The target was a GNAT family N-acetyltransferase from Burkholderia.

Target sequence: MRVRMNKSAIVAAVDGWQCFKHDLLRARAQRSNGGWANYFLLHVGSDEAGLMVLDILDRPPCAVIREIYVLPDFRQGGLGDQLLSHAQTVAERRLLRTLKLEVRPLDASTSLEWLTQWYLKRGFREDPTRPAEMIKEFAGSTVS

Starting binder, an 87-residue minibinder: MEELSEELKKERKKRRERAGKYLREKLRKLFKEEGLNVEDYVNLSKEELDKESEKLLKKMGIPRYYFSEAVLEMMAEQLKKLYEEEN

This is the structural model for those sequences.
């Protein structure tokens, strides 16, 4: 079995939407910018492969996934899961207990129902009071 | 042990300041574009200001799930700062 050598997927924080060199990633980051945004680059070796834009709110404490996207050429081997896992790690390090998102198709090839099921399988639930919003609560640190 | 480190407390403070500045810039742009007078907002009661702030947040495209007591407090602060800049 032959594996692509010397490449590993890494998620790294970057200082702003301007830091993405790939035009499609930069455009997506720019469209999702805001005062609460934190930006993460997914790269495989030297190639930019995806991004995540995560808003961090402190009152009430939660993180909101504004953008999670993997370039078509890299949509193999669970890189979306790697970004999602990183979002939870970032939230947990800041003592947040909740991830939120609004389900929106990535592109024409991704159905809303499929994407909703993808998140459901990963511990998210639908918010009965806010259409299209999904929430994952996790056992994080609790201030007692 | 306290769950927030001093570095995390500083990070939280910087995020709040960044978000506040972001809101003030969006308010400044909105008020110019719509011909709104910030003076009409800074003397409102808390209840009326909260209602008007939600309308402003919606007009600025701020997602509804950000409409929290903390963001409404931030709006009041930024409206007052914007007023002070103009007067």

All structures and effects on binding described here were computed predictions, and none was measured.

## Round 1: Y22W

Relative to the starting design, Y22W strengthened the predicted association with the target. Tyr22, in the binder's first helix, had rested against the target's loop of Gly34, Gly35 and Trp36, and tryptophan kept the same partners. Glycines leave backbone exposed, which the broader ring probably covered better. On the binder, Ala19 also reached Gly35, while Leu23 lost touch with Trp36. This design became the incumbent.

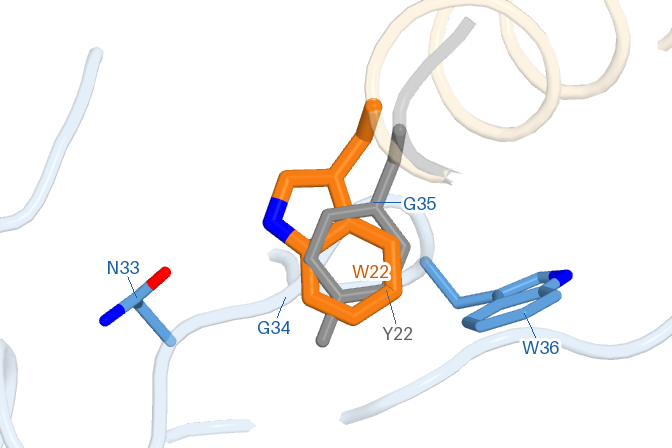
Y22W beside the target's Gly34, Gly35 and Trp36, with the old side chain gray, the new one orange and target residues blue. The close-ups each come from a single predicted structure, whose polar contacts are dashed; the discussion ignores those that don't recur across predictions.

## Round 2: A70T

In a word, the prediction for A70T was worse. Ala70, in the binder's fourth helix, had lain against the target's Arg59. Threonine kept that contact and added hydrogen bonding to the Arg59 backbone, and the binder's Met74 reached the target's Trp36. These gains did not explain the decline, although a side chain branched at the beta carbon suits a helix less well than alanine does. Ala70 stayed.

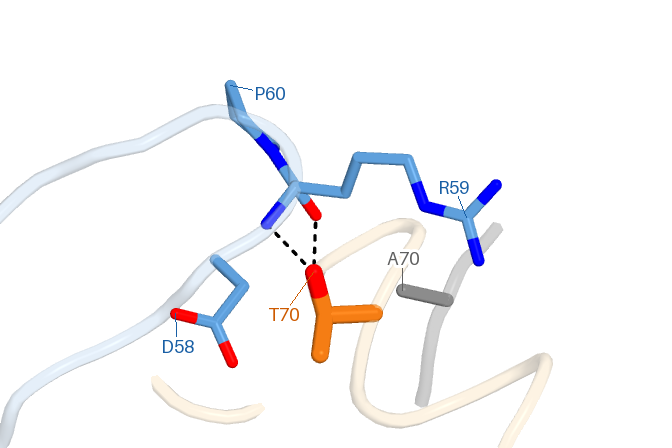
A70T with the target's Asp58, Arg59 and Pro60.

## Round 3: R15Y

With R15Y, modelled binding worsened. Arg15, in the first helix, had leaned on the target's Ile56 and formed a salt bridge with Asp58, despite lying near the like charge of Arg94. Tyrosine kept Ile56 and hydrogen-bonded to the target's Asn38, but gave up the bridge, and the binder's Arg12 stopped pressing against Asp58. A neutral hydrogen bond was apparently a poor exchange for the charge pair, and the incumbent stood.

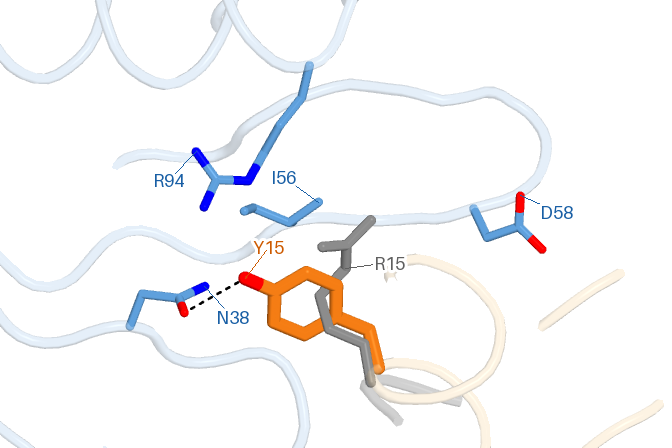
R15Y among the target's Asn38, Ile56, Asp58 and Arg94.

## Round 4: R12Y

R12Y seemed to hurt predicted binding badly. Arg12, about a helical turn before Arg15, had lain along the target's Asp58. With tyrosine there, the binder could not be placed reliably, so no new contacts could be read. A rigid, neutral ring plausibly suited this acidic spot less than a flexible, positive chain. Arg12 was retained.

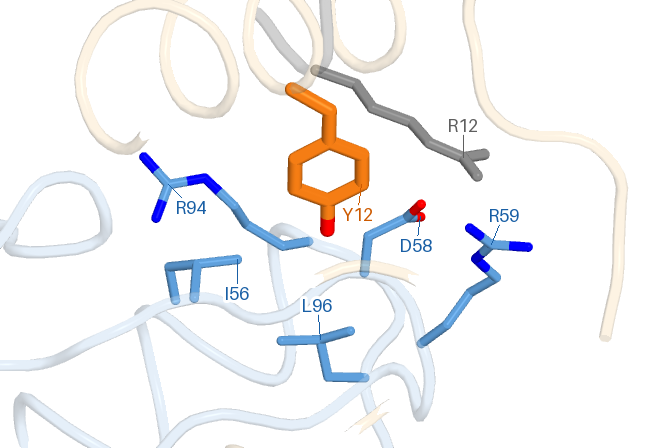
R12Y near the target's Asp58, Arg59 and Arg94.

## Round 5: A19M

A19M yielded a binder expected to grip the target far less firmly than the incumbent. Ala19, in the first helix, had sat directly against the target's Gly35 and Trp36. Methionine left the binding arrangement uncertain, which suggested that there was room for a methyl group and little more. The substitution was dropped.

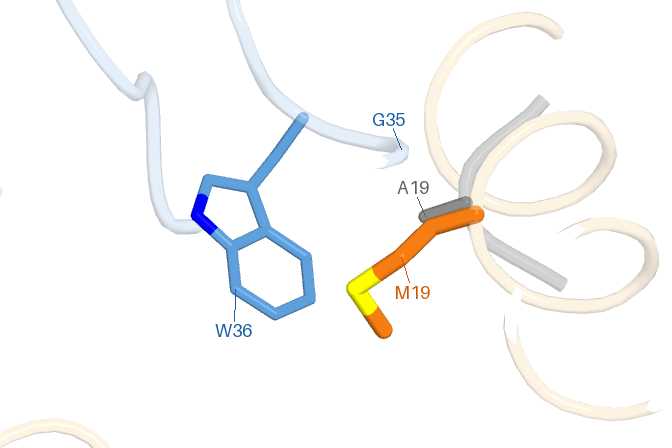
A19M facing the target's Gly35 and Trp36.

## Round 6: E11S

Relative to the incumbent, E11S greatly weakened the predicted association. Glu11, in the first helix, had formed a salt bridge with Arg94 on a target helix. Serine, short and uncharged, made no lasting contact, and the binder's Leu4 also left the target's Leu95. Although the binder's Val71 gained Trp36, this end of the first helix had probably lost an anchor. Glu11 stayed.

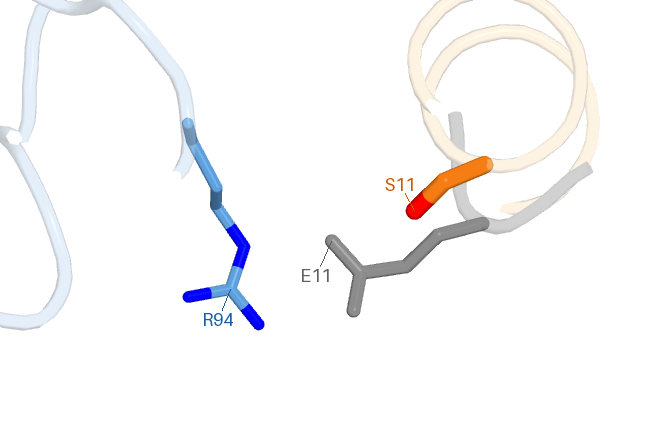
E11S opposite the target's Arg94.

## Round 7: R15V

The computed verdict on R15V was much worse. Valine touched the target's Trp36 but lost both Ile56 and the salt bridge to Asp58. As with tyrosine, the binder's Arg12 no longer lay against Asp58, and instead hydrogen-bonded to the backbone of the target's Arg94. A short hydrophobic group apparently could replace neither the reach nor the charge of arginine. The incumbent was unchanged.

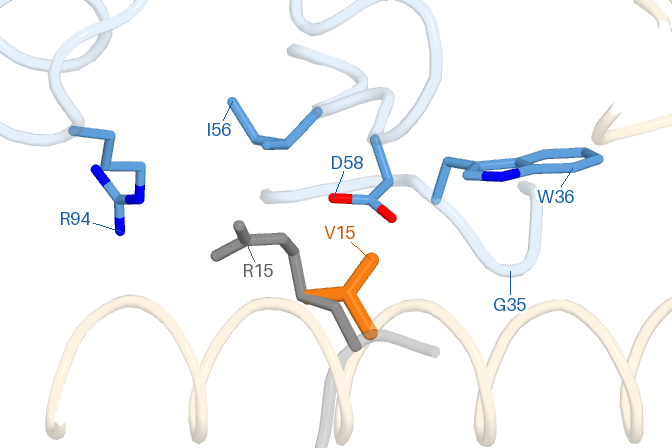
R15V with the target's Trp36, Ile56, Asp58 and Arg94.

## Round 8: R18Y

Under R18Y, predicted binding fell sharply. Arg18, in the first helix, had hydrogen-bonded to the backbone of the target's Gly35 and Ala37, a natural role for a guanidinium group with several donors. Tyrosine merely rested on Gly35, and the salt bridge from the binder's Arg15 to Asp58 disappeared too. The cost therefore may have extended along the helix. Arg18 was kept.

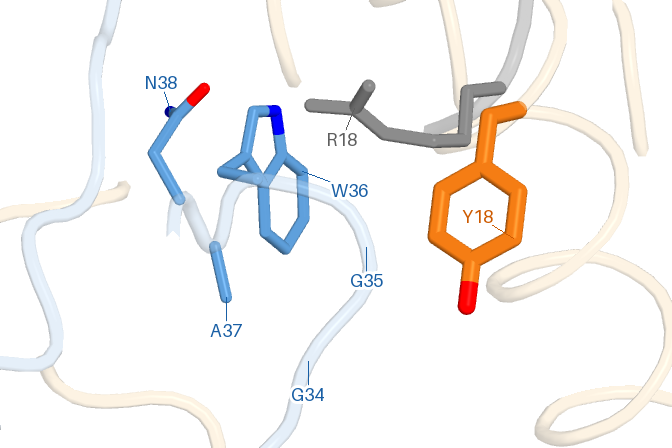
R18Y beside the target's Gly35, Trp36 and Ala37.

## Round 9: A19Y

A19Y appeared very damaging to modelled binding. Where the binder's alanine had fitted against the target's Gly35 and Trp36, tyrosine gave no dependable complex. A flexible chain and an aromatic ring had now had the same effect, pointing to size as the likely problem. Ala19 remained.

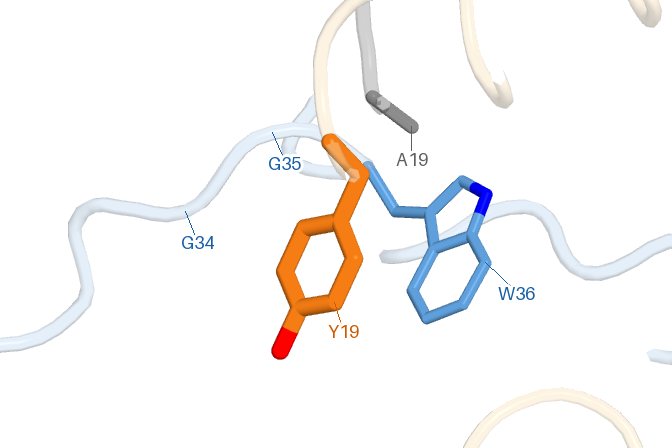
A19Y against the target's Gly34, Gly35 and Trp36.

## Round 10: L8E

L8E gave a binder predicted to hold the target less firmly than the incumbent. Leu8, in the first helix, had nestled against the target's Arg94 and Leu95. Glutamate found no stable partner, even with that arginine nearby, and the binder also lost the Leu4 contact with Leu95 and the Glu11 bridge to Arg94. The site seemed to call for nonpolar contact, which the stem of an arginine can supply. Leu8 stayed.

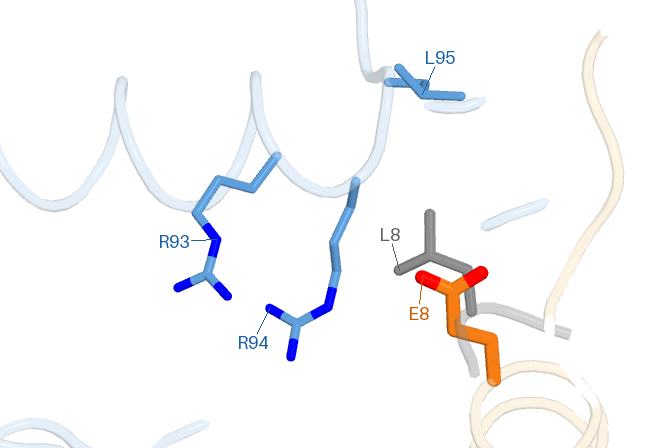
L8E near the target's Arg93, Arg94 and Leu95.

## Round 11: E11R

Compared with the incumbent, E11R weakened the computed association severely. It put a positive charge where the binder's glutamate had paired with the target's Arg94, and no trustworthy placement emerged. Repulsion was a likely contributor, but neutral serine had also been very costly, so losing the salt bridge may have been enough. The substitution was discarded.

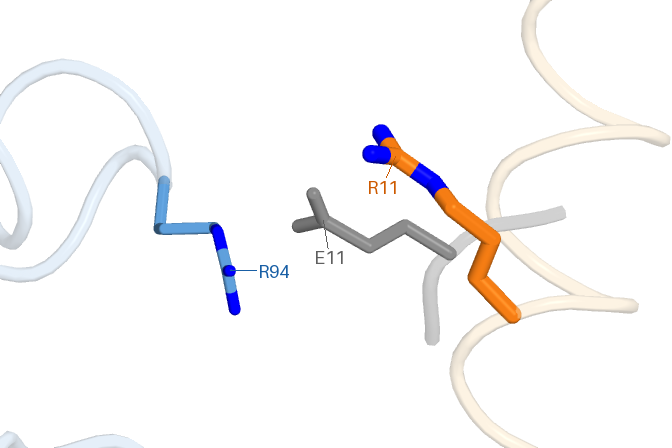
E11R facing the target's Arg94.

## Round 12: L8D

The forecast for L8D came down to far worse. The binder's leucine had covered the target's Arg94 and Leu95, whereas with aspartate the complex could not be modelled with confidence. Aspartate has even less nonpolar surface than glutamate and favors helices less, either of which could account for the larger penalty. The incumbent held.

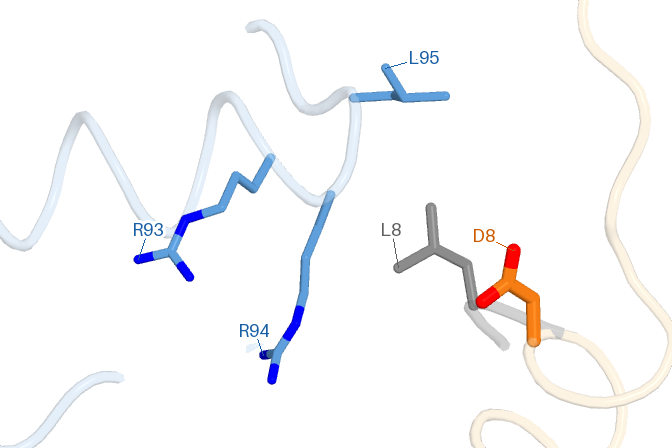
L8D with the target's Arg93, Arg94 and Leu95.

## Round 13: R15E

For R15E, the modelled consequence was poorer binding. Glutamate turned the binder's like-charge encounter with the target's Arg94 into a salt bridge, but abandoned Ile56 and Asp58, and the binder's Arg12 again came off Asp58. The new pairing may have softened the loss, yet arginine's original contacts seemed to be worth more. Arg15 was retained.

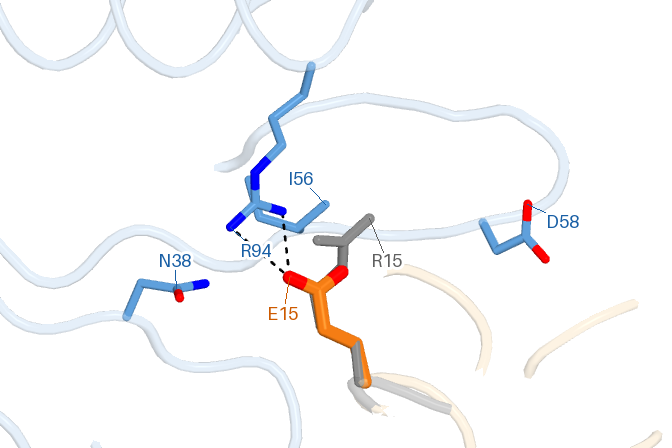
R15E among the target's Ile56, Asp58 and Arg94.

## Round 14: E73D

E73D seemed to hurt predicted binding. Glu73, in the fourth helix, had formed a salt bridge with the target's Arg59, and aspartate preserved it. The binder's Tyr65 and Tyr66 gained hydrogen bonds to the target's Arg66, while Tyr65 left Glu133. The contacts offered no clear explanation, though the shorter acid may have strained the pairing or the helix. Glu73 stayed.

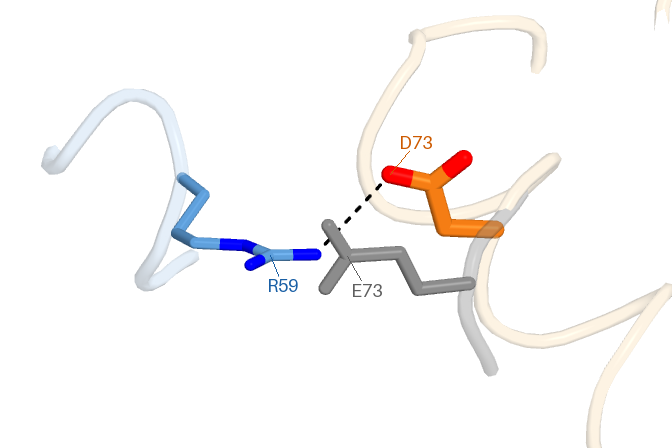
E73D beside the target's Arg59.

## Round 15: Y66M

Y66M produced a binder expected to grip the target more firmly than the incumbent. Tyr66, in a binder loop, had hydrogen-bonded to the target's Asp55 and lain against Asp55 and Leu57. Methionine lost the hydrogen bond but kept both neighbors and added Trp36. The binder's Tyr65 took over the bond to Asp55, leaving Glu133, and Val71 also met Trp36. A flexible, nonpolar chain probably fitted this patch better while its neighbor satisfied the acid. This design became the incumbent.

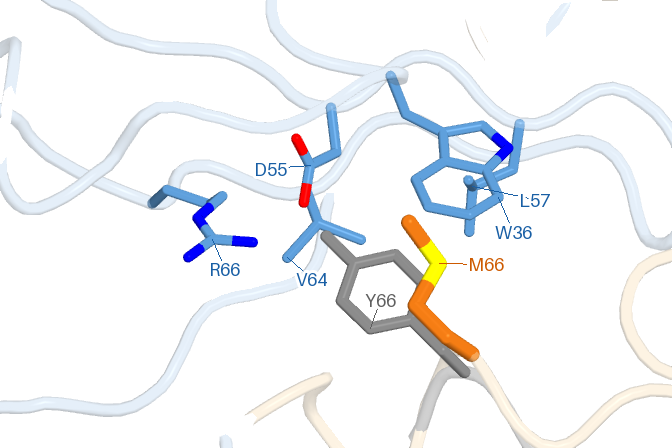
Y66M against the target's Trp36, Asp55 and Leu57.

## Round 16: S68T

Relative to the new incumbent, S68T strengthened the predicted association. Ser68, in the same binder loop, had only grazed the target's Arg59 and Pro60. Threonine settled against Pro60, its extra methyl group presumably suiting the nonpolar proline ring. The binder's Glu2 lost contact with the target's Leu95, but the balance was favorable, and the substitution was carried forward.

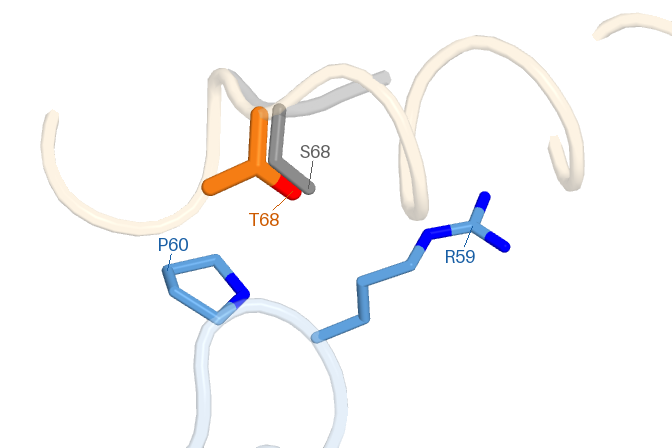
S68T next to the target's Arg59 and Pro60.

## Round 17: R15K

In short, R15K was predicted to be much worse. Lysine kept the positive charge, and with it the unfavorable closeness to the target's Arg94, but hydrogen-bonded to Asn38 instead of engaging Ile56 and Asp58. As with every replacement at this position, the binder's Arg12 also lost its close fit to Asp58. Charge alone was apparently insufficient without arginine's reach and broad guanidinium group. The incumbent stood.

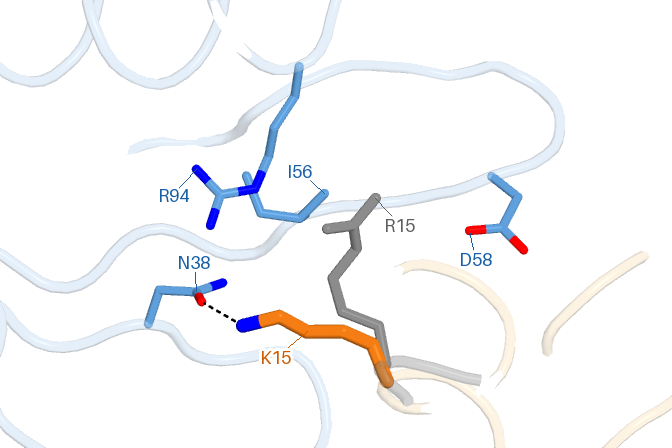
R15K with the target's Asn38, Ile56, Asp58 and Arg94.

## The resulting design

The best design carried Y22W, Y66M and S68T. It was predicted to bind far better than the starting binder, with a confidently modelled interface.

Final sequence: MEELSEELKKERKKRRERAGKWLREKLRKLFKEEGLNVEDYVNLSKEELDKESEKLLKKMGIPRYMFTEAVLEMMAEQLKKLYEEEN

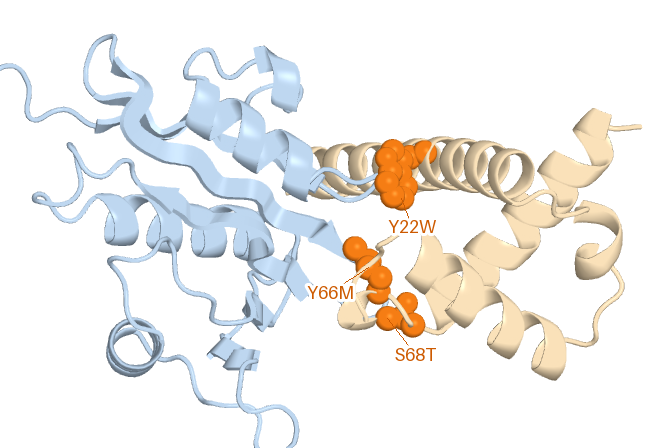
The whole final complex, with the target pale blue, the binder pale orange and the side chains that differ from the start as orange spheres.

## What the target wanted

Along the binder's first helix, the predictions favored nonpolar Leu8 against the target's Arg94 and Leu95, acidic Glu11 paired with Arg94, and arginines at 12 and 15 facing Asp58. At the target's stretch from Gly34 to Ala37, they favored Arg18 for backbone hydrogen bonds, a small Ala19 and a broad Trp22.

In the binder's loop and fourth helix, they favored Met66 against the target's Trp36 and Leu57, with Tyr65 bonding to Asp55, and Thr68 against Pro60. At the target's Arg59, alanine was preferred to threonine at binder position 70, and glutamate to aspartate at 73.

The predictions argued against acids at binder position 8, bulk at 19, loss of the acid at 11, and replacing the arginines at 12, 15 or 18, even with lysine in the case of 15. The modelled gains came from refining nonpolar contact while leaving the salt bridges in place.